# Shaping a minibinder against a lipoprotein

An isoleucine on one strand of the target, a lipoprotein, gave this site its character: its backbone could pair with a binder strand, while its side chain helped line a hydrophobic pocket. The binder was a 76-residue minibinder with three helices and one short strand. All structures and binding outcomes here came from prediction, and none was measured.

Target sequence: MKKLSPLLILLFLFLSSCKSKTAVSIPDDPSPEKVEIIKLPVSEVSEAKKTKAYELGKRVLMTCNTSKFKPFNESEATPSVIKNTTLERLTKTCTKFRQFYGTFKDLNLIEVYKDPATATTIFRFKALYTKKIANKELRVFMNEEEKVSAIKSMDWMDSLSKM

Starting binder: QEMLELDENIRRVAVEAVVKGLTREEVRERARRYVKRNSMVFGGDDDVDELYVDEVFDPVREYYRKNREALLALAQ

Structure prediction before any mutation:
Amino acid sequence: MKKLSPLLILLFLFLSSCKSKTAVSIPDDPSPEKVEIIKLPVSEVSEAKKTKAYELGKRVLMTCNTSKFKPFNESEATPSVIKNTTLERLTKTCTKFRQFYGTFKDLNLIEVYKDPATATTIFRFKALYTKKIANKELRVFMNEEEKVSAIKSMDWMDSLSKM
Amino acid sequence: QEMLELDENIRRVAVEAVVKGLTREEVRERARRYVKRNSMVFGGDDDVDELYVDEVFDPVREYYRKNREALLALAQ
């Protein structure tokens, strides 16, 4: 007990302590830039806003089905979205989307959030595709002028519902 | 193959973080790479959704916290 007791083990540990690679590199509490996103009851969100988010998001995802895209206008989206959401740019995504997801079917609105820092409403849709492995969502961002300010496709993430 | 499920990506990043001694910022950079490969921004150029990066980053940290001892054993 005493001879090879904790004291001798401490000496070995001290030799390795020069390589202290555990505590400092361990991820801790949430990032300081924590974003406060407020979940809204979907039933309390304007039907007009939900319909607009749905229709404009659907227009984007239908592009690969139809090979057509009616450009957004100034009442529908911000200047940057209008400029950067073009038939050409959308068409470049279609090979990947067909290969991995199949054909787009529909959007189902699941959650709505408000980001008070940017005064943005975030419409979170389950994006349905024909391939069963596809587990996708579409987020439609709408500013206070009810214009789409961003549209983002990504893998569905259950953790977002904790916000 | 390159389109790993999110849960598997979370575990892989947590293991890498322990084995290589990644800093917080390096772990977040891994989350950013995942987001860039597995999401699409329409209407912006190469912008990455920072909200989604945090959504990937936070689960990596939680998995690490819950499994610390097992992960540290792998780093031996």

At the outset, binder Met40 and Phe42 paired with the backbone of target Ser153 and Ile151, and the helices reached the surrounding surface. Each step mutated the best design so far and was compared with it.

## The third helix and the strand

Step 1 put histidine in place of Leu22, asparagine in place of Tyr52 and tryptophan in place of Glu55. The predicted effect was negative. Tyr52 had rested against target Met154 and Met157, and Glu55 had formed a salt bridge with target Arg139. Losing these may have mattered, but the variant could not be placed reliably on the target.

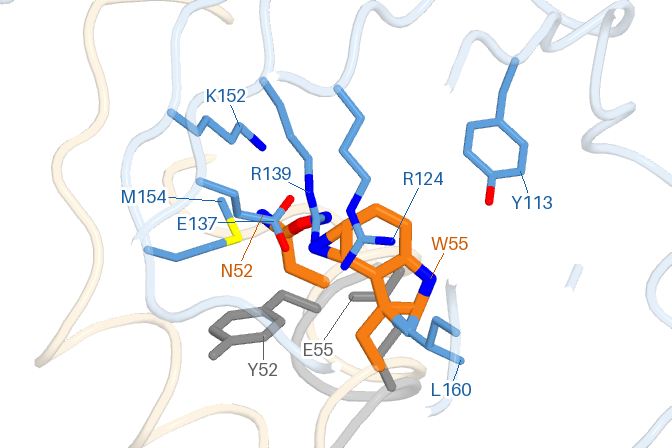
Tryptophan in place of Glu55 and asparagine in place of Tyr52, with old side chains gray, new ones orange, and target residues, including Arg139 and Met154, blue. Throughout, dashed lines are the polar contacts of just the one model drawn; the text goes by what most predictions agree on, which may be fewer bonds.

Step 2, with tyrosine in place of Gly43 and threonine in place of Glu55, was predicted to bind far more weakly. The glycine backbone had hydrogen-bonded to target Asn84 and Thr85. No dependable pose emerged, so crowding of that loop and removal of the charge at position 55 both remained possible causes.

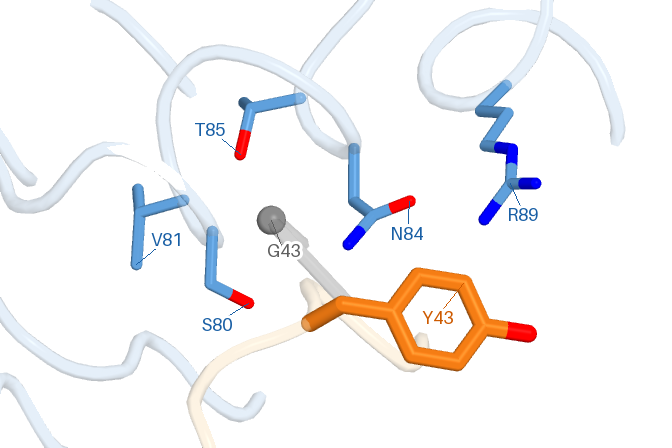
Tyrosine in place of Gly43, near target Asn84 and Thr85.

Step 3 tried methionine in place of Ser39 and valine in place of Phe42, with a strongly negative predicted effect. Ser39 had touched target Met154, and Phe42 had filled the target pocket lined by Val60, Leu61, Leu90 and Ile151. Valine may have been too short for it, although the pose was uncertain and either mutation could have been responsible.

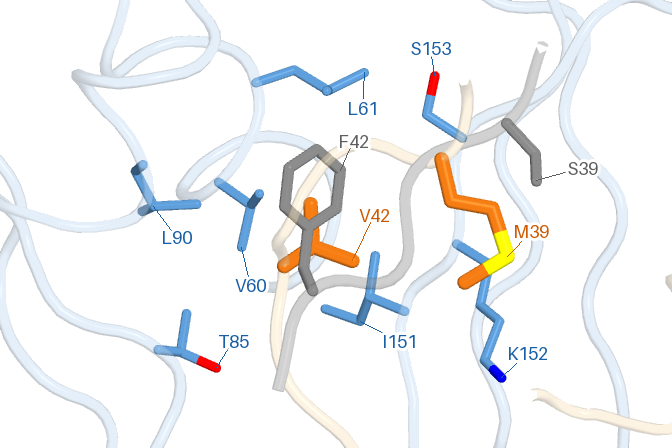
Valine in place of Phe42 and methionine in place of Ser39, with target Val60, Leu90 and Ile151.

Step 4 combined phenylalanine in place of Met3, leucine in place of Phe42 and serine in place of Gly44. This design was predicted to bind more tightly and was carried forward. In a shifted pose, leucine kept the pocket and the backbone pairing, Phe3 lay against target Phe100, and the Ser44 backbone hydrogen-bonded to target Asn84 and Arg89, which glycine had only grazed. Binder Asn38 also gained a hydrogen bond to target Tyr101. Any of the three mutations could have contributed.

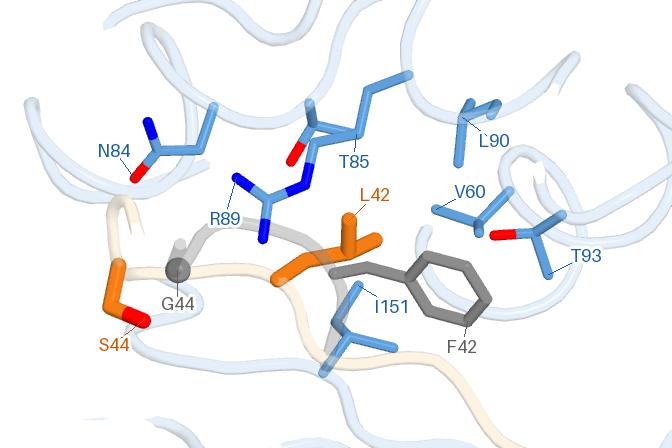
Leucine in place of Phe42 and serine in place of Gly44, with target Val60, Asn84, Arg89 and Ile151.

## The rim and the flanking helices

Step 5 introduced serine in place of Val27, and predicted binding became much weaker. This second-helix valine had no lasting target contact by then, and the variant had no reliable pose, so contacts did not explain the result. A small polar residue may have undermined the binder's own fold.

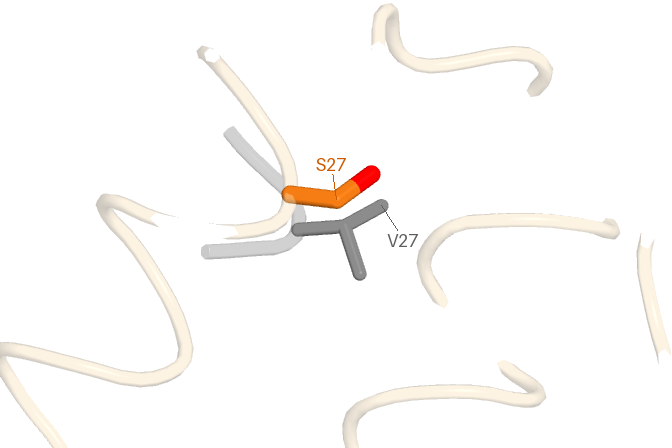
Serine in place of Val27, laid onto the earlier pose, with no target residue close enough to draw.

In step 6, threonine in place of Glu5 had a positive predicted effect and was kept. Position 5 gave up its contact with target Ile133, while neighbouring binder Leu6 regained one with target Met157. The benefit may therefore have been indirect, arising from how the start of the first helix settled.

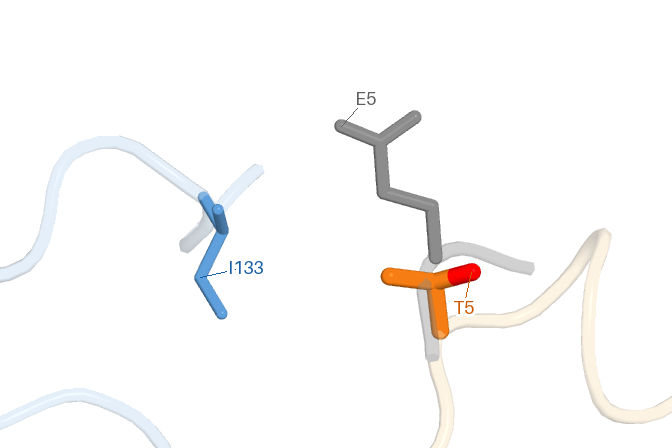
Threonine in place of Glu5, near target Ile133.

Step 7 brought histidine in place of Leu6, serine in place of Gly43 and asparagine in place of Tyr52. The predicted effect was large and negative. His6 kept the same neighbours and Ser43 added a contact with target Ala150, but Asn52 lost tyrosine's packing against target Met157 and its hydrogen bonds to target Asp155. The shorter side chain was a plausible cause, though it was not tested alone and the whole pose moved.

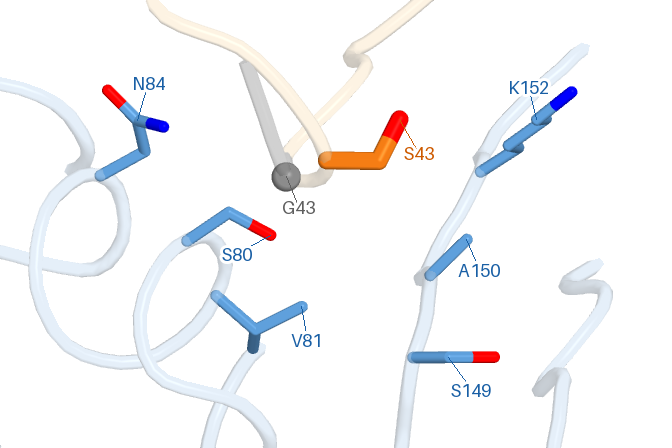
Serine in place of Gly43, near target Ser80 and Ala150.

With glutamine in place of Glu55 and alanine in place of Pro59, step 8 was predicted to bind more tightly and became the best design so far. Both new residues only brushed the target around its Met157, which explained little. Proline lacks the backbone hydrogen that a helix uses for bonding, so alanine may have steadied the third helix.

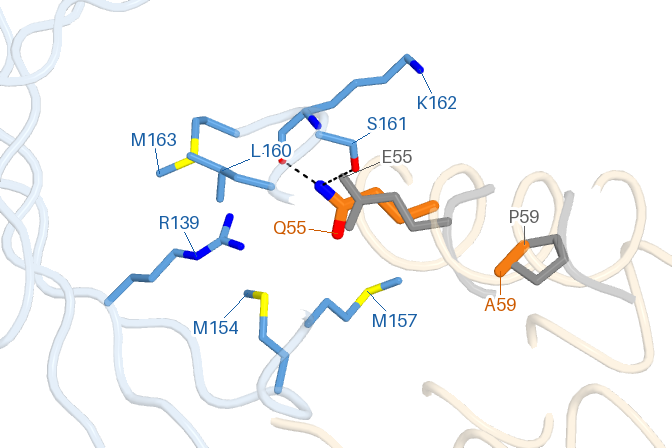
Glutamine in place of Glu55 and alanine in place of Pro59, with target Arg139 and Met157.

## In and around the strand

Step 9 placed alanine in place of Arg37, leucine in place of Asp47 and alanine in place of Asp49. Predicted binding fell sharply. Arg37 had leaned on target Phe100, Asp47 had skimmed target Arg89, and Asp49 had formed a salt bridge with target Lys152. Removing two acids beside this basic surface may have been costly, but there was no trustworthy pose to confirm it.

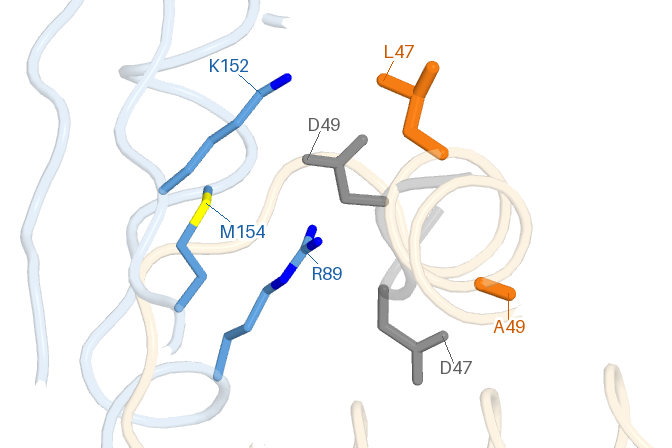
Leucine in place of Asp47 and alanine in place of Asp49, laid onto the earlier pose near target Arg89 and Lys152.

Step 10 tested methionine in place of Ser39 alone, and the predicted effect was strongly negative. Where serine had made only light contact, methionine pressed against target Lys152 and Met154. The binder shifted and lost hydrogen bonds to target Tyr101 and Asp155, suggesting that added bulk here bought local packing at the expense of the wider fit.

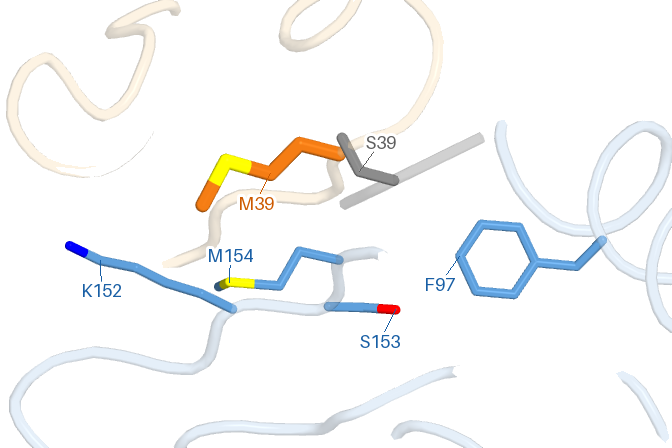
Methionine in place of Ser39, beside target Lys152 and Met154.

Asparagine in place of Asp45, in step 11, left predicted binding about the same and was not kept. A salt bridge with target Lys83 and a hydrogen bond to target Asn84 disappeared, so these loop contacts apparently contributed little.

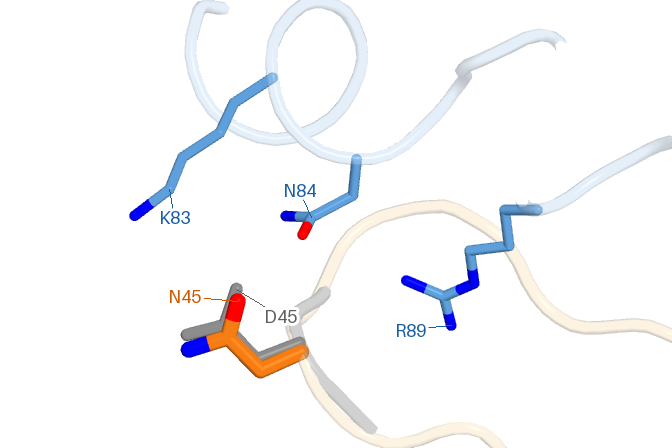
Asparagine in place of Asp45, with target Lys83, Asn84 and Arg89.

Step 12 paired isoleucine in place of Met40 with glutamate in place of Leu51, giving a design predicted to bind more weakly. Ile40 preserved the backbone pairing but exchanged target Val60 and Thr93 for Phe97, and the pose shifted. Glu51 gained a salt bridge with target Lys152. Branched isoleucine may have been unable to reach where flexible methionine had.

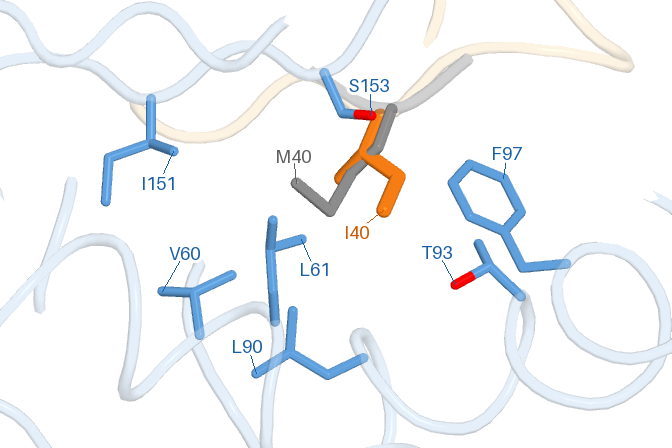
Isoleucine in place of Met40, among target Val60, Thr93 and Phe97.

## The target helix bearing Lys96 and Phe100

Step 13 put glutamate in place of Arg37. The predicted effect was neutral, and arginine stayed. Packing against target Phe100 gave way to a salt bridge with target Lys96, suggesting that this position could use either neighbour about equally well.

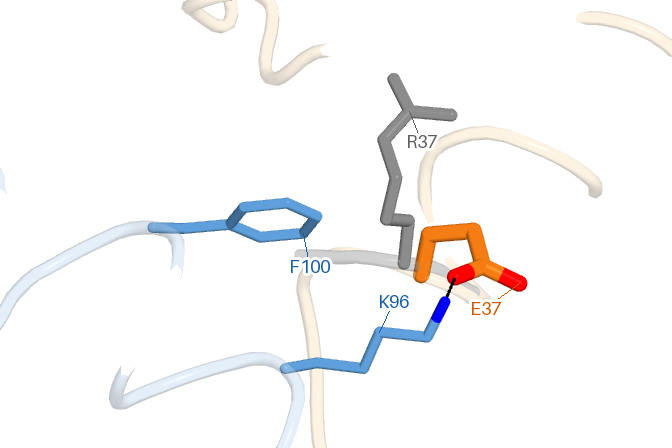
Glutamate in place of Arg37, with target Lys96 and Phe100.

In step 14, isoleucine in place of Phe3 made little predicted difference and was set aside. Despite a shift in pose, it still touched target Phe100 and Ile133 and added Gln99. This patch seemed to accept a hydrophobic side chain with or without a ring.

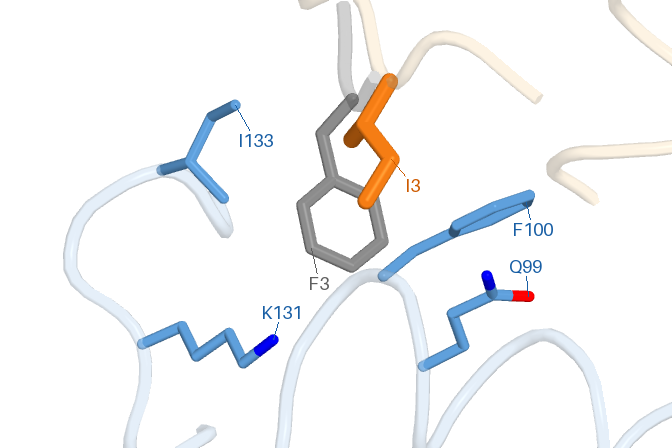
Isoleucine in place of Phe3, near target Gln99, Phe100 and Ile133.

Step 15 used glutamate in place of Met40 and glutamate in place of Gln55, with a negative predicted effect. The new acids formed salt bridges with target Lys96 and Arg139, respectively. However, position 40 lost contact with target Val60, the pose moved, and binder Asn38 let go of target Tyr101. A charge probably suited the largely hydrophobic surroundings of Met40 poorly.

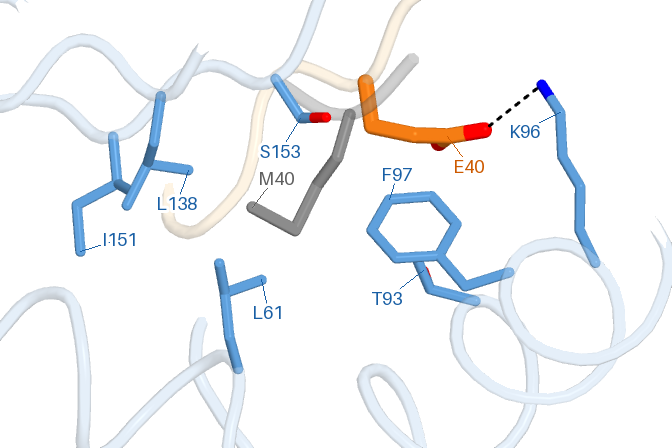
Glutamate in place of Met40, with target Thr93, Lys96 and Phe97.

## The patch around target Arg139

Step 16 combined methionine in place of Leu4 with glutamate in place of Gln55. Predicted binding was essentially unchanged, and the design was not adopted. Position 4 made no lasting target contact in either form, while Glu55 bridged to target Arg139 and lay against target Met157. That result pointed to Glu40 as the likelier liability in step 15.

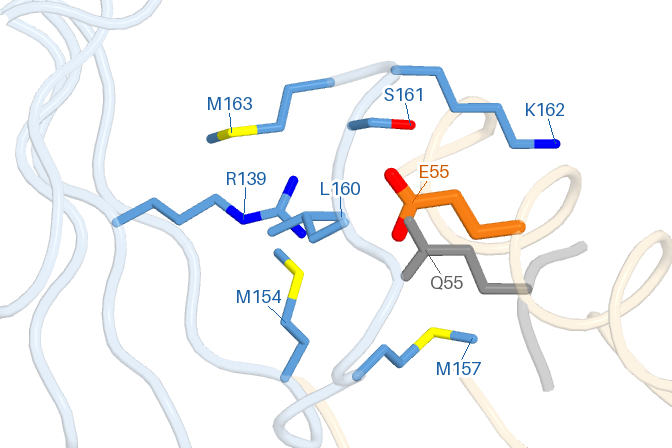
Glutamate in place of Gln55, beside target Arg139 and Met157.

Step 17 introduced methionine in place of Leu4, isoleucine in place of Ala31 and glutamate in place of Gln55. The predicted effect was positive, and all three were carried forward. Glu55 again paired with target Arg139, and the binder gained contacts with target Ser25, Ile26 and Ser31, although its Tyr52 lost hydrogen bonds to target Asp155. Only Ile31 distinguished this design from step 16. Like the alanine before it, it had no stable target contact, so it may have helped by improving packing within the binder.

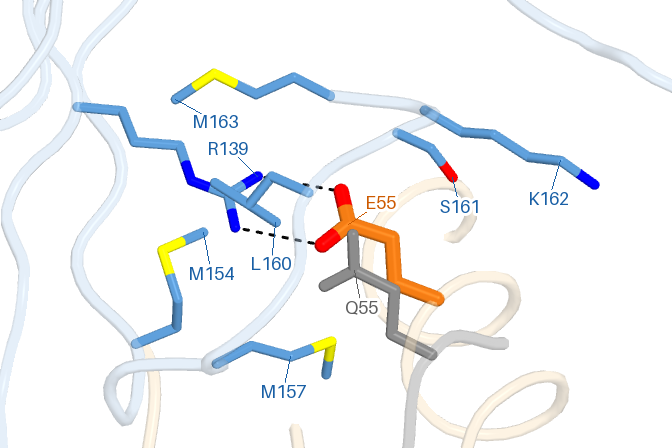
Glutamate in place of Gln55, with target Arg139, Met154 and Met157.

## The pocket and its adjoining loop

Step 18 tried asparagine in place of Gly43 and tyrosine in place of Leu72. The predicted effect was negligible, so neither was retained. Asn43 settled against target Ala150, binder Ser44 lost its bond to target Asn84, and position 72 stayed out of the interface. Gains and losses may have cancelled, and glycine was evidently not essential.

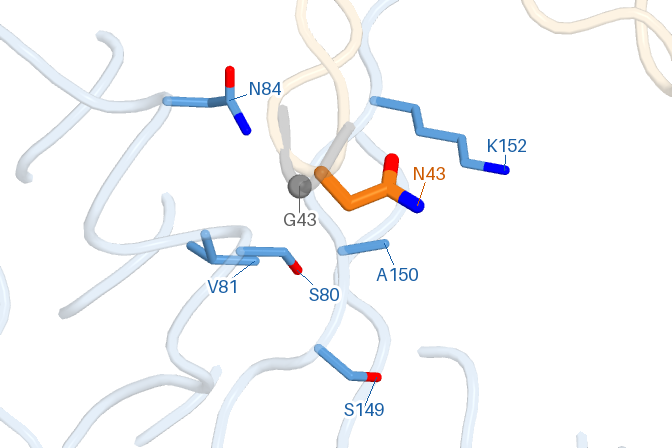
Asparagine in place of Gly43, near target Asn84 and Ala150.

With phenylalanine in place of Leu42, step 19 was predicted to bind more weakly, and leucine stayed. The ring reached further, to target Leu61, Phe97 and Leu138, but binder Met40 lost its packing against target Val60 and Ser153, and binder Asn38 lost its bond to target Tyr101. The larger residue appeared to fill the pocket at its neighbours' expense.

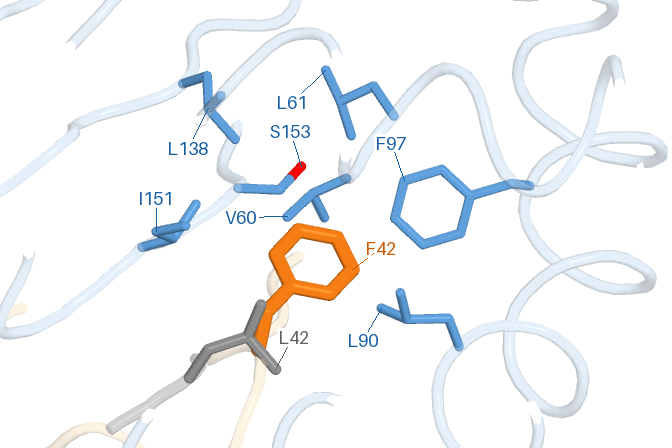
Phenylalanine in place of Leu42, among target Val60, Leu61, Leu90 and Ile151.

## What the target wants from a binder

The best design overall came from step 17 and was predicted to bind far more tightly than the starting binder. It carried Phe3, Met4, Thr5, Ile31, Leu42, Ser44 and Ala59, with position 55 back at its original glutamate.

Final binder: QEFMTLDENIRRVAVEAVVKGLTREEVRERIRRYVKRNSMVLGSDDDVDELYVDEVFDAVREYYRKNREALLALAQ

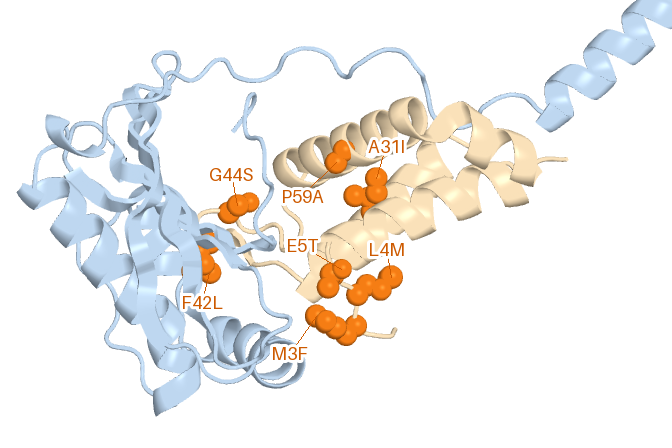
The whole final complex, with the target pale blue, the binder pale orange, and side chains that differ from the start as orange spheres.

The predictions favored a short binder strand paired with target Ile151 and Ser153, carrying flexible methionine at position 40 and medium-sized leucine at 42. Around it, they favored a small residue at 39, a hydrophobic one at 3 against target Phe100, and a loop whose backbone could bond to target Asn84 and Arg89. The best design also kept Tyr52 against target Met154 and acids at 49 and 55 facing target Lys152 and Arg139, although glutamine served about as well at 55. Behind the interface, the favored helices held Val27, Ile31 and Ala59, probably to support the fold.

The predictions argued against serine at 27, methionine at 39 and a return to phenylalanine at 42. Isoleucine or glutamate at 40, valine at 42, tyrosine at 43, asparagine at 52 and removal of the acids at 47 and 49 were also suspect, though each was tried only alongside other mutations. Extra packing or a new salt bridge was not enough to improve predicted binding when it unsettled the contacts around the strand.